# Side-chain swaps in an antibody Fv against acylphosphatase

A glycine sits in a surface strand of the target, an acylphosphatase from an unclassified Minwuia bacterium. With no side chain, it leaves its backbone open to a partner, between hydrophobic neighbors and near an arginine-rich helix.

Target sequence: MTSEPSDLSALHVVFHGRVQGVWFRGFTCRNAAELGVTGWVRNRLDGTVEAQMVGEGRQINELLRRCRKGPPAAKVEQAIGQPGPLPDPLPTGFRQRDTI

Starting Fv: VH: QVQLQQSGAELVRAGSSVKMSCKASGYTFNHGDMNWVKQRPGQGLEWIGYIFTYVGKISYNEKFKGKTTLTVDRSSSTAYMQLRSLTSEDAAVYFCARDVFILSPDDVIYDGSWGQGTTLTVSS VL: DIQMTQTTSSLSASLGDRVTISCRASQDIGNGLNWYQQKPDGTVKLLIYYTDIQGSGVPSRFSGSGSGTDYSLTISNLEHEDIATYFCQQWRNNPSTFGGGTKLEIK

Folding the sequences together gives this model.
């Protein structure tokens, strides 16, 4: 599902808790694809998971709700997201990126 | 919800520095993410910058780069803004403001709370 | 920088009226627009984020709309407590910028 550029927002979010080694990134990618949210997700060396989500606000909110619950093995203790500028170029899918 | 308590009014001599604080309280556990905004009398609002410490991101309005330093003490849930080399142009009310999404168990909560403002007066 | 323009600097209306406050961006800002209310005592409250989503505890008589470069805040059934200055803000690009404000008075 593709949104018009004038309806898009971007959110930079960090998930805390048991979020690495529990298929959280794969879960996020699948749910993002289902909701039409583009962007990326990656592990960080500090144990958190970082994502950029691009989509309509309601789609981003639903993705966040799904990620807050997470896959069965995950335990999201806290997540915080900051709105920010749209990436250039706009992402065309939702992908895992390398750990940093 | 989240409440932002800013430090009290300041009267500071031109040429010196001032450091003001903004303490977050409420149900949020991430306490360091903060925007700062300047309002001069009879003028609009100017965004100074934000700090998002989880990814090491500090972003300044170029106009305020070199004038301001943003920091956070996450253990006390307090954000700080330091203004240096004060002039009469720095006299204003300064607000801290949140602009973040916080996830509760069943909902996404947008925290757009503002502090009460800190009035800065600069004397010659 | 993205310039945010509120061409109406002050607006006078009666209790119970519906008013619309406009905000125009110098370029497309997507959904990255917030509306704020600043009361006469200087306190600021978020009303609307993502263009049309109400902040926590905000009465339903406040609504937002718009896309691209043209955005509006609508206040229905004006009440005396609505005396304030209303600002839009874009957060799509650095630096984030505010409109000049629209002061609402009740006659």
């Amino acid at each position: 599902m593709t949104s018009e550029p004038s309806d898009l927002s971007a959110l930079h979010v960090v998930f805390h808790g048991r979020v690495q080694g529990v298929w959280f990134r794969g879960f996020t990618c699948r749910n993002a694809a289902e909701l039409g949210v583009t962007g990326w997700v990656r592990n960080r060396l500090d144990g958190t998971v970082e994502a950029q989500m691009v989509g309509e606000g309601r789609q981003i909110n639903e993705l966040l709700r799904r990620c807050r619950k997470g896959p069965p093995a995950a335990k999201v203790e806290q997540a915080i997201g900051q709105p920010g500028p749209l990436p250039d170029p706009l992402p065309t899918g939702f992908r895992q990126r390398d750990t940093i | 919800q989240v409440q932002l308590q800013q430090s009290g009014a300041e009267l500071v001599r031109a040429g010196s520095s001032v450091k003001m604080s903004c303490k977050a309280s409420g149900y949020t556990f991430n306490h360091g993410d903060m925007n700062w905004v300047k309002q001069r009398p009879g003028q609009g609002l100017e965004w100074i910058g934000y700090i998002f410490t989880y990814v090491g991101k500090i972003s300044y309005n170029e106009k305020f780069k070199g004038k301001t330093t943003l920091t956070v003490d996450r253990s006390s849930s307090t954000a700080y803004m330091q203004l240096r080399s004060l002039t009469s142009e720095d006299a204003a009310v300064y607000f801290c403001a949140r602009d973040v999404f916080i996830l509760s168990p069943d909902d996404v909560i947008y925290d757009g709370s503002w502090g009460q403002g800190t009035t800065l007066t600069v004397s010659s | 920088d993205i310039q945010m323009t509120q061409t109406t600097s002050s607006l006078s209306a009666s209790l119970g009226d519906r008013v619309t406050i406009s905000c125009r961006a110098s370029q497309d800002i997507g959904n990255g627009l917030n509306w704020y209310q600043q009361k006469p005592d200087g306190t600021v409250k978020l009303l609307i984020y993502y263009t049309d989503i109400q902040g926590s505890g905000v009465p339903s008589r406040f609504s937002g709309s718009g896309s691209g470069t043209d955005y509006s805040l609508t206040i229905s059934n004006l009440e005396h407590e609505d005396i304030a200055t209303y600002f839009c803000q874009q957060w799509r690009n650095n630096p984030s910028t505010f409109g000049g404000g629209t002061k609402l008075e009740i006659k």

All structures and binding effects here come from computation and are at best reasonable guesses, not measurements. Numbering is sequential along each chain. Binder residues are marked heavy or light, and unmarked residues belong to the target.

Initially, heavy CDR-H3 pairs with the backbone of that glycine, Gly81, and reaches the helix at Leu64, Arg65 and Arg68. Heavy CDR-H2 covers neighboring strands, while the light chain meets the target's N-terminal segment. Each candidate is compared with the parent sequence, the best design so far.

## Light p.Asn94Lys

Under light p.Asn94Lys, the interface is predicted to become much weaker. The original CDR-L3 asparagine has no lasting target contact, and the lysine variant cannot be placed reliably, so contacts leave the loss unexplained.

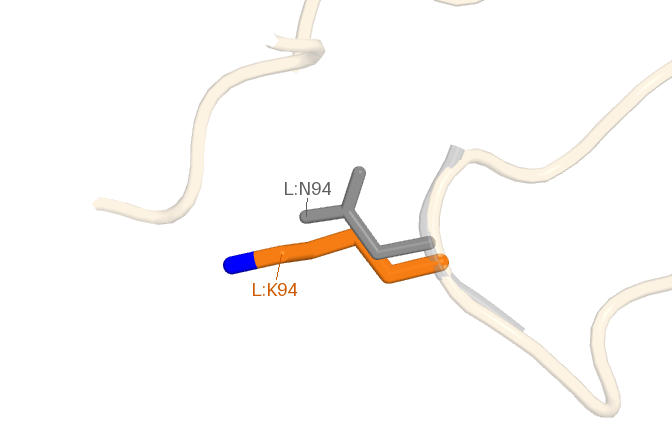
Light p.Asn94Lys is overlaid on the parent's pose, old side chain gray and new orange, with no target residues (blue in other close-ups) near enough to draw. Only one of the repeated predictions is pictured each time, with dashes for its possible hydrogen bonds; only those that persist from model to model count as bonds in the text.

## Heavy p.Leu103Pro

Swapped into the parent sequence, heavy p.Leu103Pro is expected to impair binding severely. This CDR-H3 leucine rests against Leu64, Arg68 and Ala79, and its backbone hydrogen-bonds to the latter two. Proline shortens the side chain and constrains the backbone, which may explain why no convincing complex emerges.

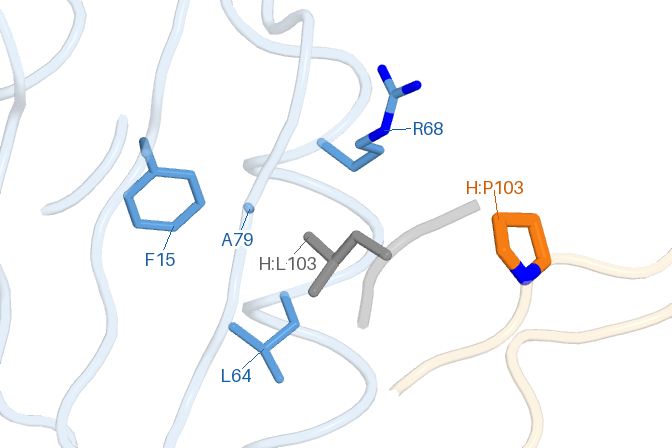
Heavy p.Leu103Pro is overlaid on the parent's pose beside Phe15, Leu64, Arg68 and Ala79.

## Heavy p.Pro105Gly + light p.Arg92Gly

Heavy p.Pro105Gly + light p.Arg92Gly is predicted to enhance affinity. In CDR-H3, heavy Pro105 only grazes Arg68, whereas the glycine hydrogen-bonds to it through the backbone. In CDR-L3, light Arg92's packing against Leu86 gives way to a backbone pairing.

Light Asn31 and light Tyr49 gain hydrogen bonds to Ser9 and Asn61, respectively, although heavy Leu103 loses its bond to Ala79. Glycine's flexibility may let both loops settle closer, but neither swap can be credited alone. Both enter the parent sequence.

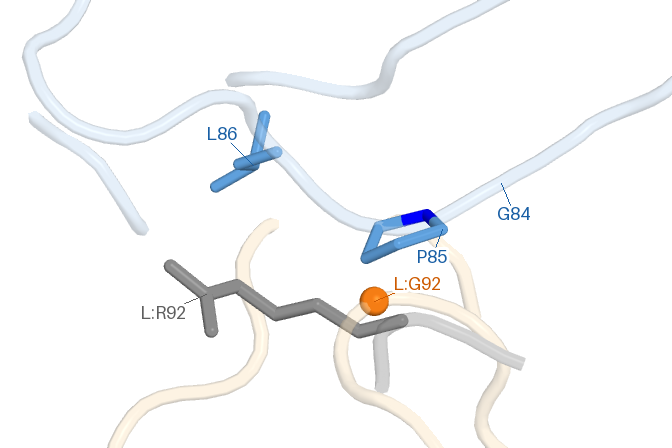
Light p.Arg92Gly is shown with Gly84, Pro85 and Leu86.

## Heavy p.Asp33Glu + p.Asp106Ala

Modelled binding after heavy p.Asp33Glu + p.Asp106Ala is far worse than the parent's, with no dependable pose. Heavy Asp33 in CDR-H1 only brushes Ile80, and heavy Asp106 in CDR-H3 skims Arg65 and Arg68. Lengthening the first could crowd the strand, while neutralizing the second could weaken attraction to the helix. Either might be responsible.

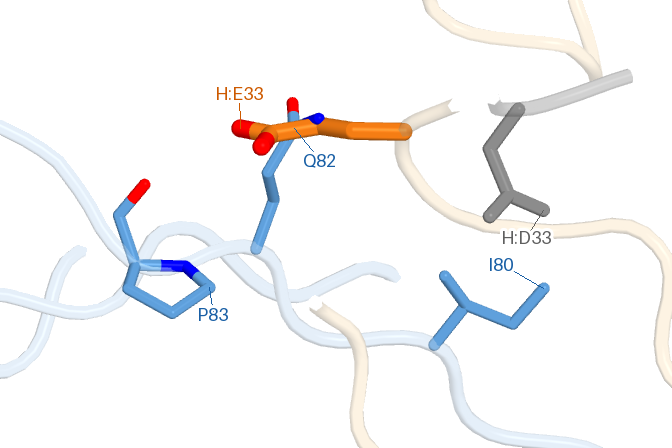
Heavy p.Asp33Glu is overlaid on the parent's pose near Ile80, Gln82 and Pro83.

## Heavy p.Asp107Tyr + light p.Asn31Arg

With heavy p.Asp107Tyr + light p.Asn31Arg, the computed interface weakens sharply, and its geometry becomes uncertain. Light Asn31 in CDR-L1 nestles against Asp7 and Leu8, hydrogen-bonding along the stretch from Asp7 to Ser9, where a long arginine may not fit. Heavy Asp107 in CDR-H3 simultaneously loses its charge near Arg65, so the cause is ambiguous.

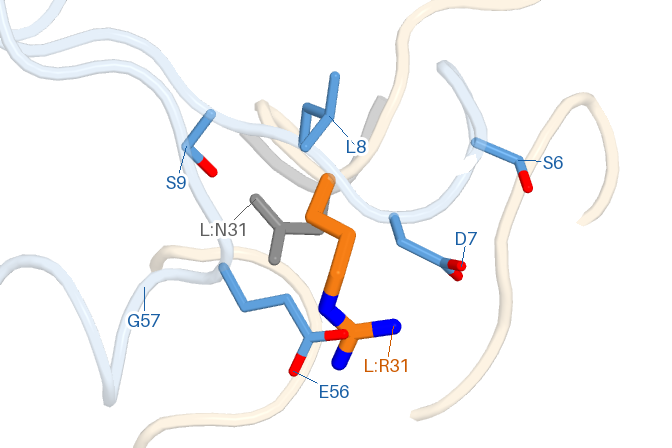
Light p.Asn31Arg is shown with Ser6, Asp7, Leu8, Ser9, Glu56 and Gly57.

## Heavy p.Asp107Tyr

Introduced alone, heavy p.Asp107Tyr greatly impairs predicted binding and again leaves the pose unresolved. It thus suffices for the preceding loss, leaving light p.Asn31Arg unjudged. The aspartate scarcely contacts Arg65 in this parent but forms a salt bridge with it in the starting design, suggesting that negative charge matters here.

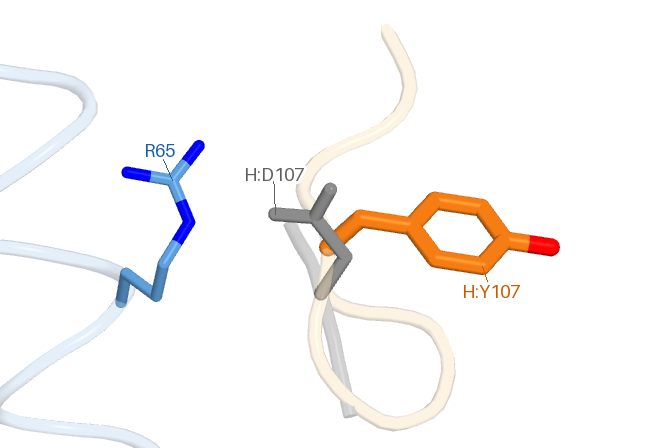
Heavy p.Asp107Tyr is shown with Arg65.

## Heavy p.His31Ser + light p.Trp91Ser

Heavy p.His31Ser + light p.Trp91Ser is an affinity-reducing change in the model. Heavy His31 in CDR-H1 touches His16, Gln78 and Ile80, but serine retains only Ile80. Light Trp91 in CDR-L3 covers Ser9, Pro83 and Gly84, whereas serine merely grazes Gly84 and Pro85.

Hydrogen bonds from light Asn31 to the Ser9 backbone and from light Gly92 to Leu86 also disappear. Removing the rings probably leaves the surface poorly filled, though their separate shares are unknown.

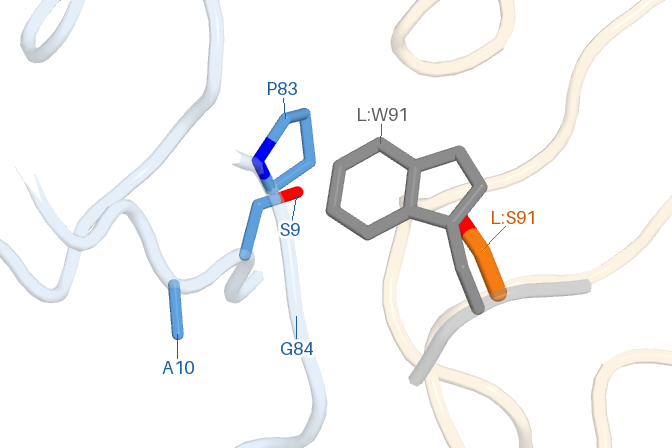
Light p.Trp91Ser is shown with Ser9, Ala10, Pro83 and Gly84.

## Heavy p.Ser104Lys

Binding after heavy p.Ser104Lys is predicted to be better than the parent's. Neither side chain at this CDR-H3 position keeps steady contact with the target. Elsewhere, heavy Phe52 gains packing against Val14 and light Asp52 a backbone hydrogen bond to Arg58. Meanwhile, heavy Tyr54 loses its bond to His16, and heavy Asp99 and heavy Phe101 leave Pro83. This mixed exchange does not clearly explain the gain. The lysine is carried forward.

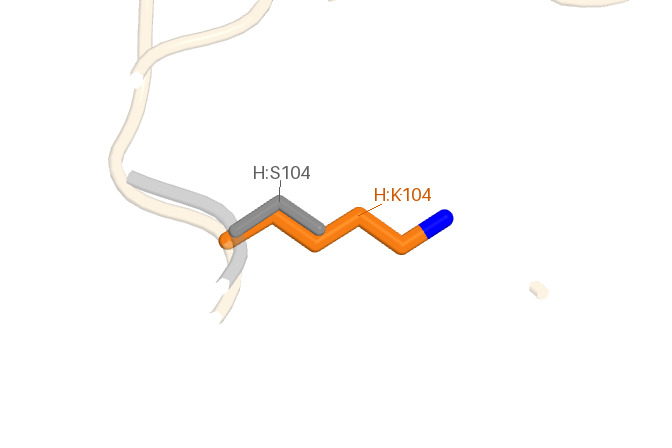
Heavy p.Ser104Lys is shown with no target residue near enough to draw.

## Heavy p.Phe101Tyr + light p.Asn31Lys

Under heavy p.Phe101Tyr + light p.Asn31Lys, the interface is expected to become far weaker, and no reliable pose is found. Heavy Phe101 in CDR-H3 lies against Leu11, Leu64 and Gly81, pairing with the glycine's backbone. Tyrosine would bring a hydroxyl into this hydrophobic patch, while lysine could disturb light Asn31's fit against Asp7 and Leu8. The effects cannot be separated.

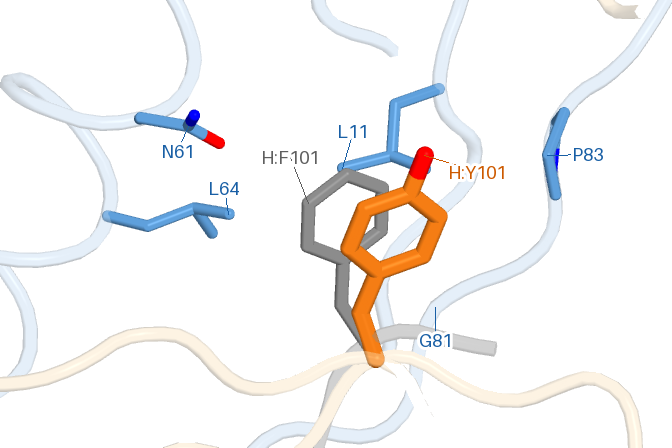
Heavy p.Phe101Tyr is shown with Leu11, Asn61, Leu64, Gly81 and Pro83.

## Heavy p.Tyr110Ser

Placed in the parent sequence, heavy p.Tyr110Ser strongly impairs modelled binding. This CDR-H3 tyrosine lies against Pro83, a favorable pairing of rings. Serine is probably too small to replace that surface or support the loop, though the variant's pose is too uncertain to tell.

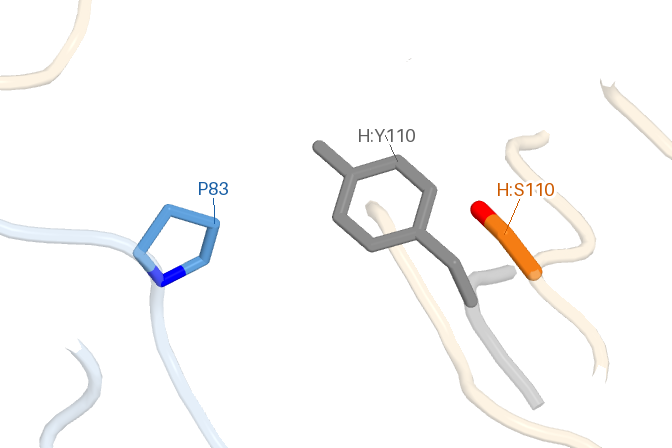
Heavy p.Tyr110Ser is overlaid on the parent's pose beside Pro83.

## Heavy p.Phe101Leu

Heavy p.Phe101Leu is predicted to enhance affinity greatly. Leucine gives up phenylalanine's packing against Gly81 but preserves the backbone bond and the contacts with Leu11 and Leu64. Heavy Val100 now rests on Gly81, heavy Val108 meets Arg65, and light Asn31 hydrogen-bonds to the Gly57 backbone. A smaller hydrophobic side chain plausibly lets the surrounding interface close in. This swap joins the parent sequence.

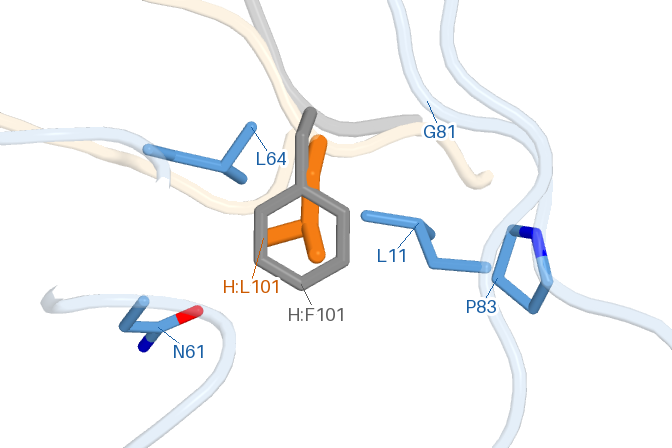
Heavy p.Phe101Leu is shown with Leu11, Asn61, Leu64, Gly81 and Pro83.

## Light p.Gly30Ala

Computed binding after light p.Gly30Ala is much worse than the parent's, without a trustworthy pose. This CDR-L1 glycine forms a backbone hydrogen bond with Pro5. Even a methyl group may obstruct so close an approach or disfavor the required backbone angles.

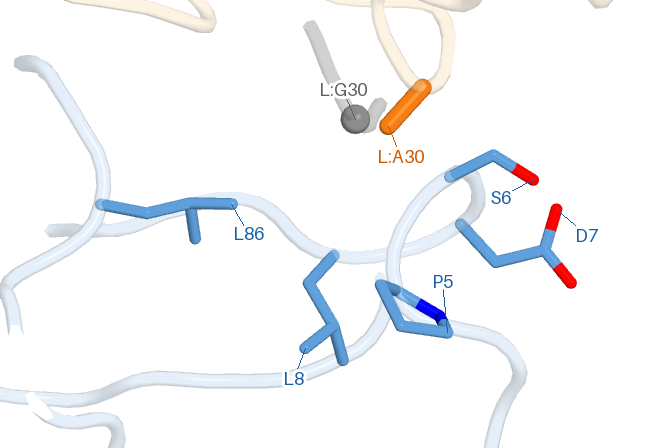
Light p.Gly30Ala is shown with Pro5, Ser6, Asp7, Leu8 and Leu86.

## Heavy p.Asp107Trp

Under heavy p.Asp107Trp, the predicted interface becomes much weaker and cannot be positioned with confidence. In the current parent, the aspartate forms a salt bridge with Arg65. Tryptophan, like tyrosine, removes charge and adds bulk, so both results suggest a preference for a small acidic side chain.

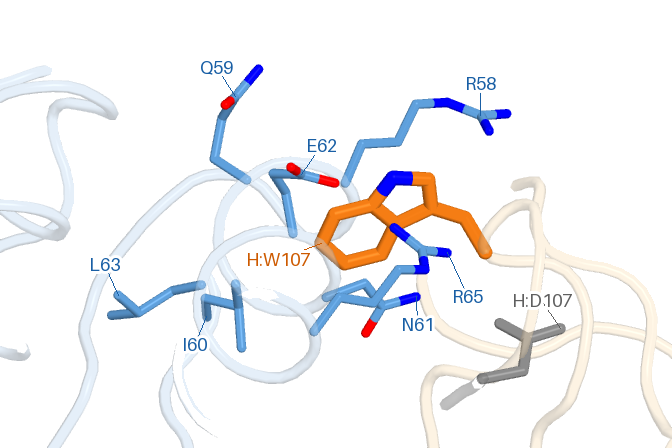
Heavy p.Asp107Trp is overlaid on the parent's pose near target residues including Arg58, Asn61, Glu62 and Arg65.

## Light p.Gly32Arg

Swapped into the parent sequence, light p.Gly32Arg is expected to impair binding heavily. This CDR-L1 glycine makes only glancing contact with Leu8 and Ser9. No credible complex is obtained with arginine, perhaps because the gap cannot hold a long, charged side chain.

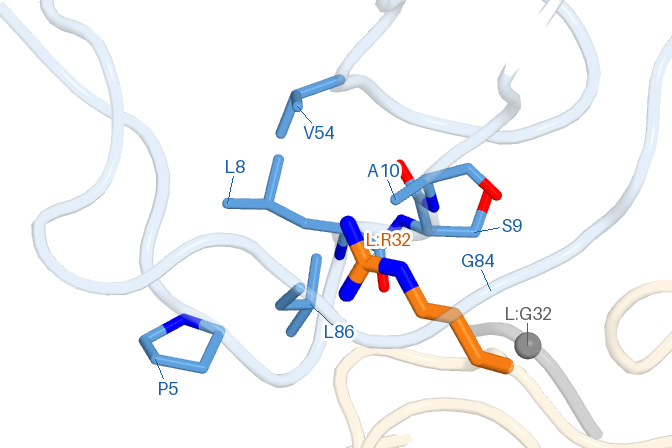
Light p.Gly32Arg is overlaid on the parent's pose near target residues including Pro5, Leu8, Ser9 and Leu86.

## Heavy p.Phe52Gly + p.Tyr110Lys

Heavy p.Phe52Gly + p.Tyr110Lys greatly reduces predicted affinity and leaves the pose undetermined. Glycine removes the CDR-H2 ring that spans Val14, Ile80 and Gln82, while lysine replaces the ring against Pro83. Lost packing is a likely cause, consistent with heavy p.Tyr110Ser, but neither swap is isolated here.

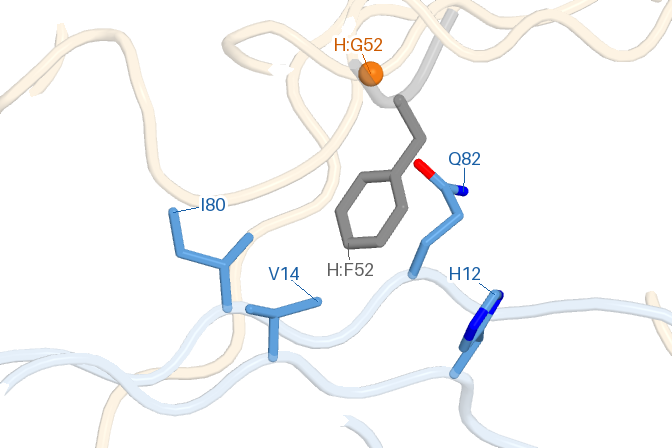
Heavy p.Phe52Gly is overlaid on the parent's pose beside His12, Val14, Ile80 and Gln82.

## The resulting Fv

The best design combines heavy p.Phe101Leu + p.Ser104Lys + p.Pro105Gly with light p.Arg92Gly. Its modelled interface is confident, and its predicted binding is far better than the starting design's.

Final Fv: VH: QVQLQQSGAELVRAGSSVKMSCKASGYTFNHGDMNWVKQRPGQGLEWIGYIFTYVGKISYNEKFKGKTTLTVDRSSSTAYMQLRSLTSEDAAVYFCARDVLILKGDDVIYDGSWGQGTTLTVSS VL: DIQMTQTTSSLSASLGDRVTISCRASQDIGNGLNWYQQKPDGTVKLLIYYTDIQGSGVPSRFSGSGSGTDYSLTISNLEHEDIATYFCQQWGNNPSTFGGGTKLEIK

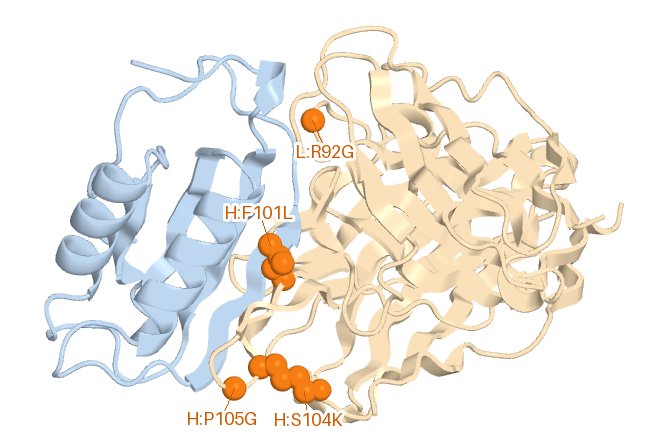
The final complex shows the target in pale blue and the binder in pale orange, with side chains that differ from the start as orange spheres.

## What the predictions favor

Around Leu11, Leu64 and Gly81, the predictions favor a compact hydrophobic side chain at heavy 101, with leucine preferred to phenylalanine. They also favor keeping heavy Leu103 against Arg68 and Ala79, the acidic heavy Asp107 opposite Arg65, and the ring of heavy Tyr110 on Pro83. Heavy Lys104 helps for unclear reasons.

Close backbone approaches appear to suit glycine, as at light 30 beside Pro5 and, jointly, at heavy 105 and light 92 beside Arg68 and Leu86. Evidence for retaining heavy His31, heavy Phe52, light Asn31 and light Trp91 is less direct, because each changes only in paired swaps.

The predictions disfavor proline at heavy 103, bulky aromatics at heavy 107, loss of the ring at heavy 110, added bulk at light 30 or 32, and lysine at light 94.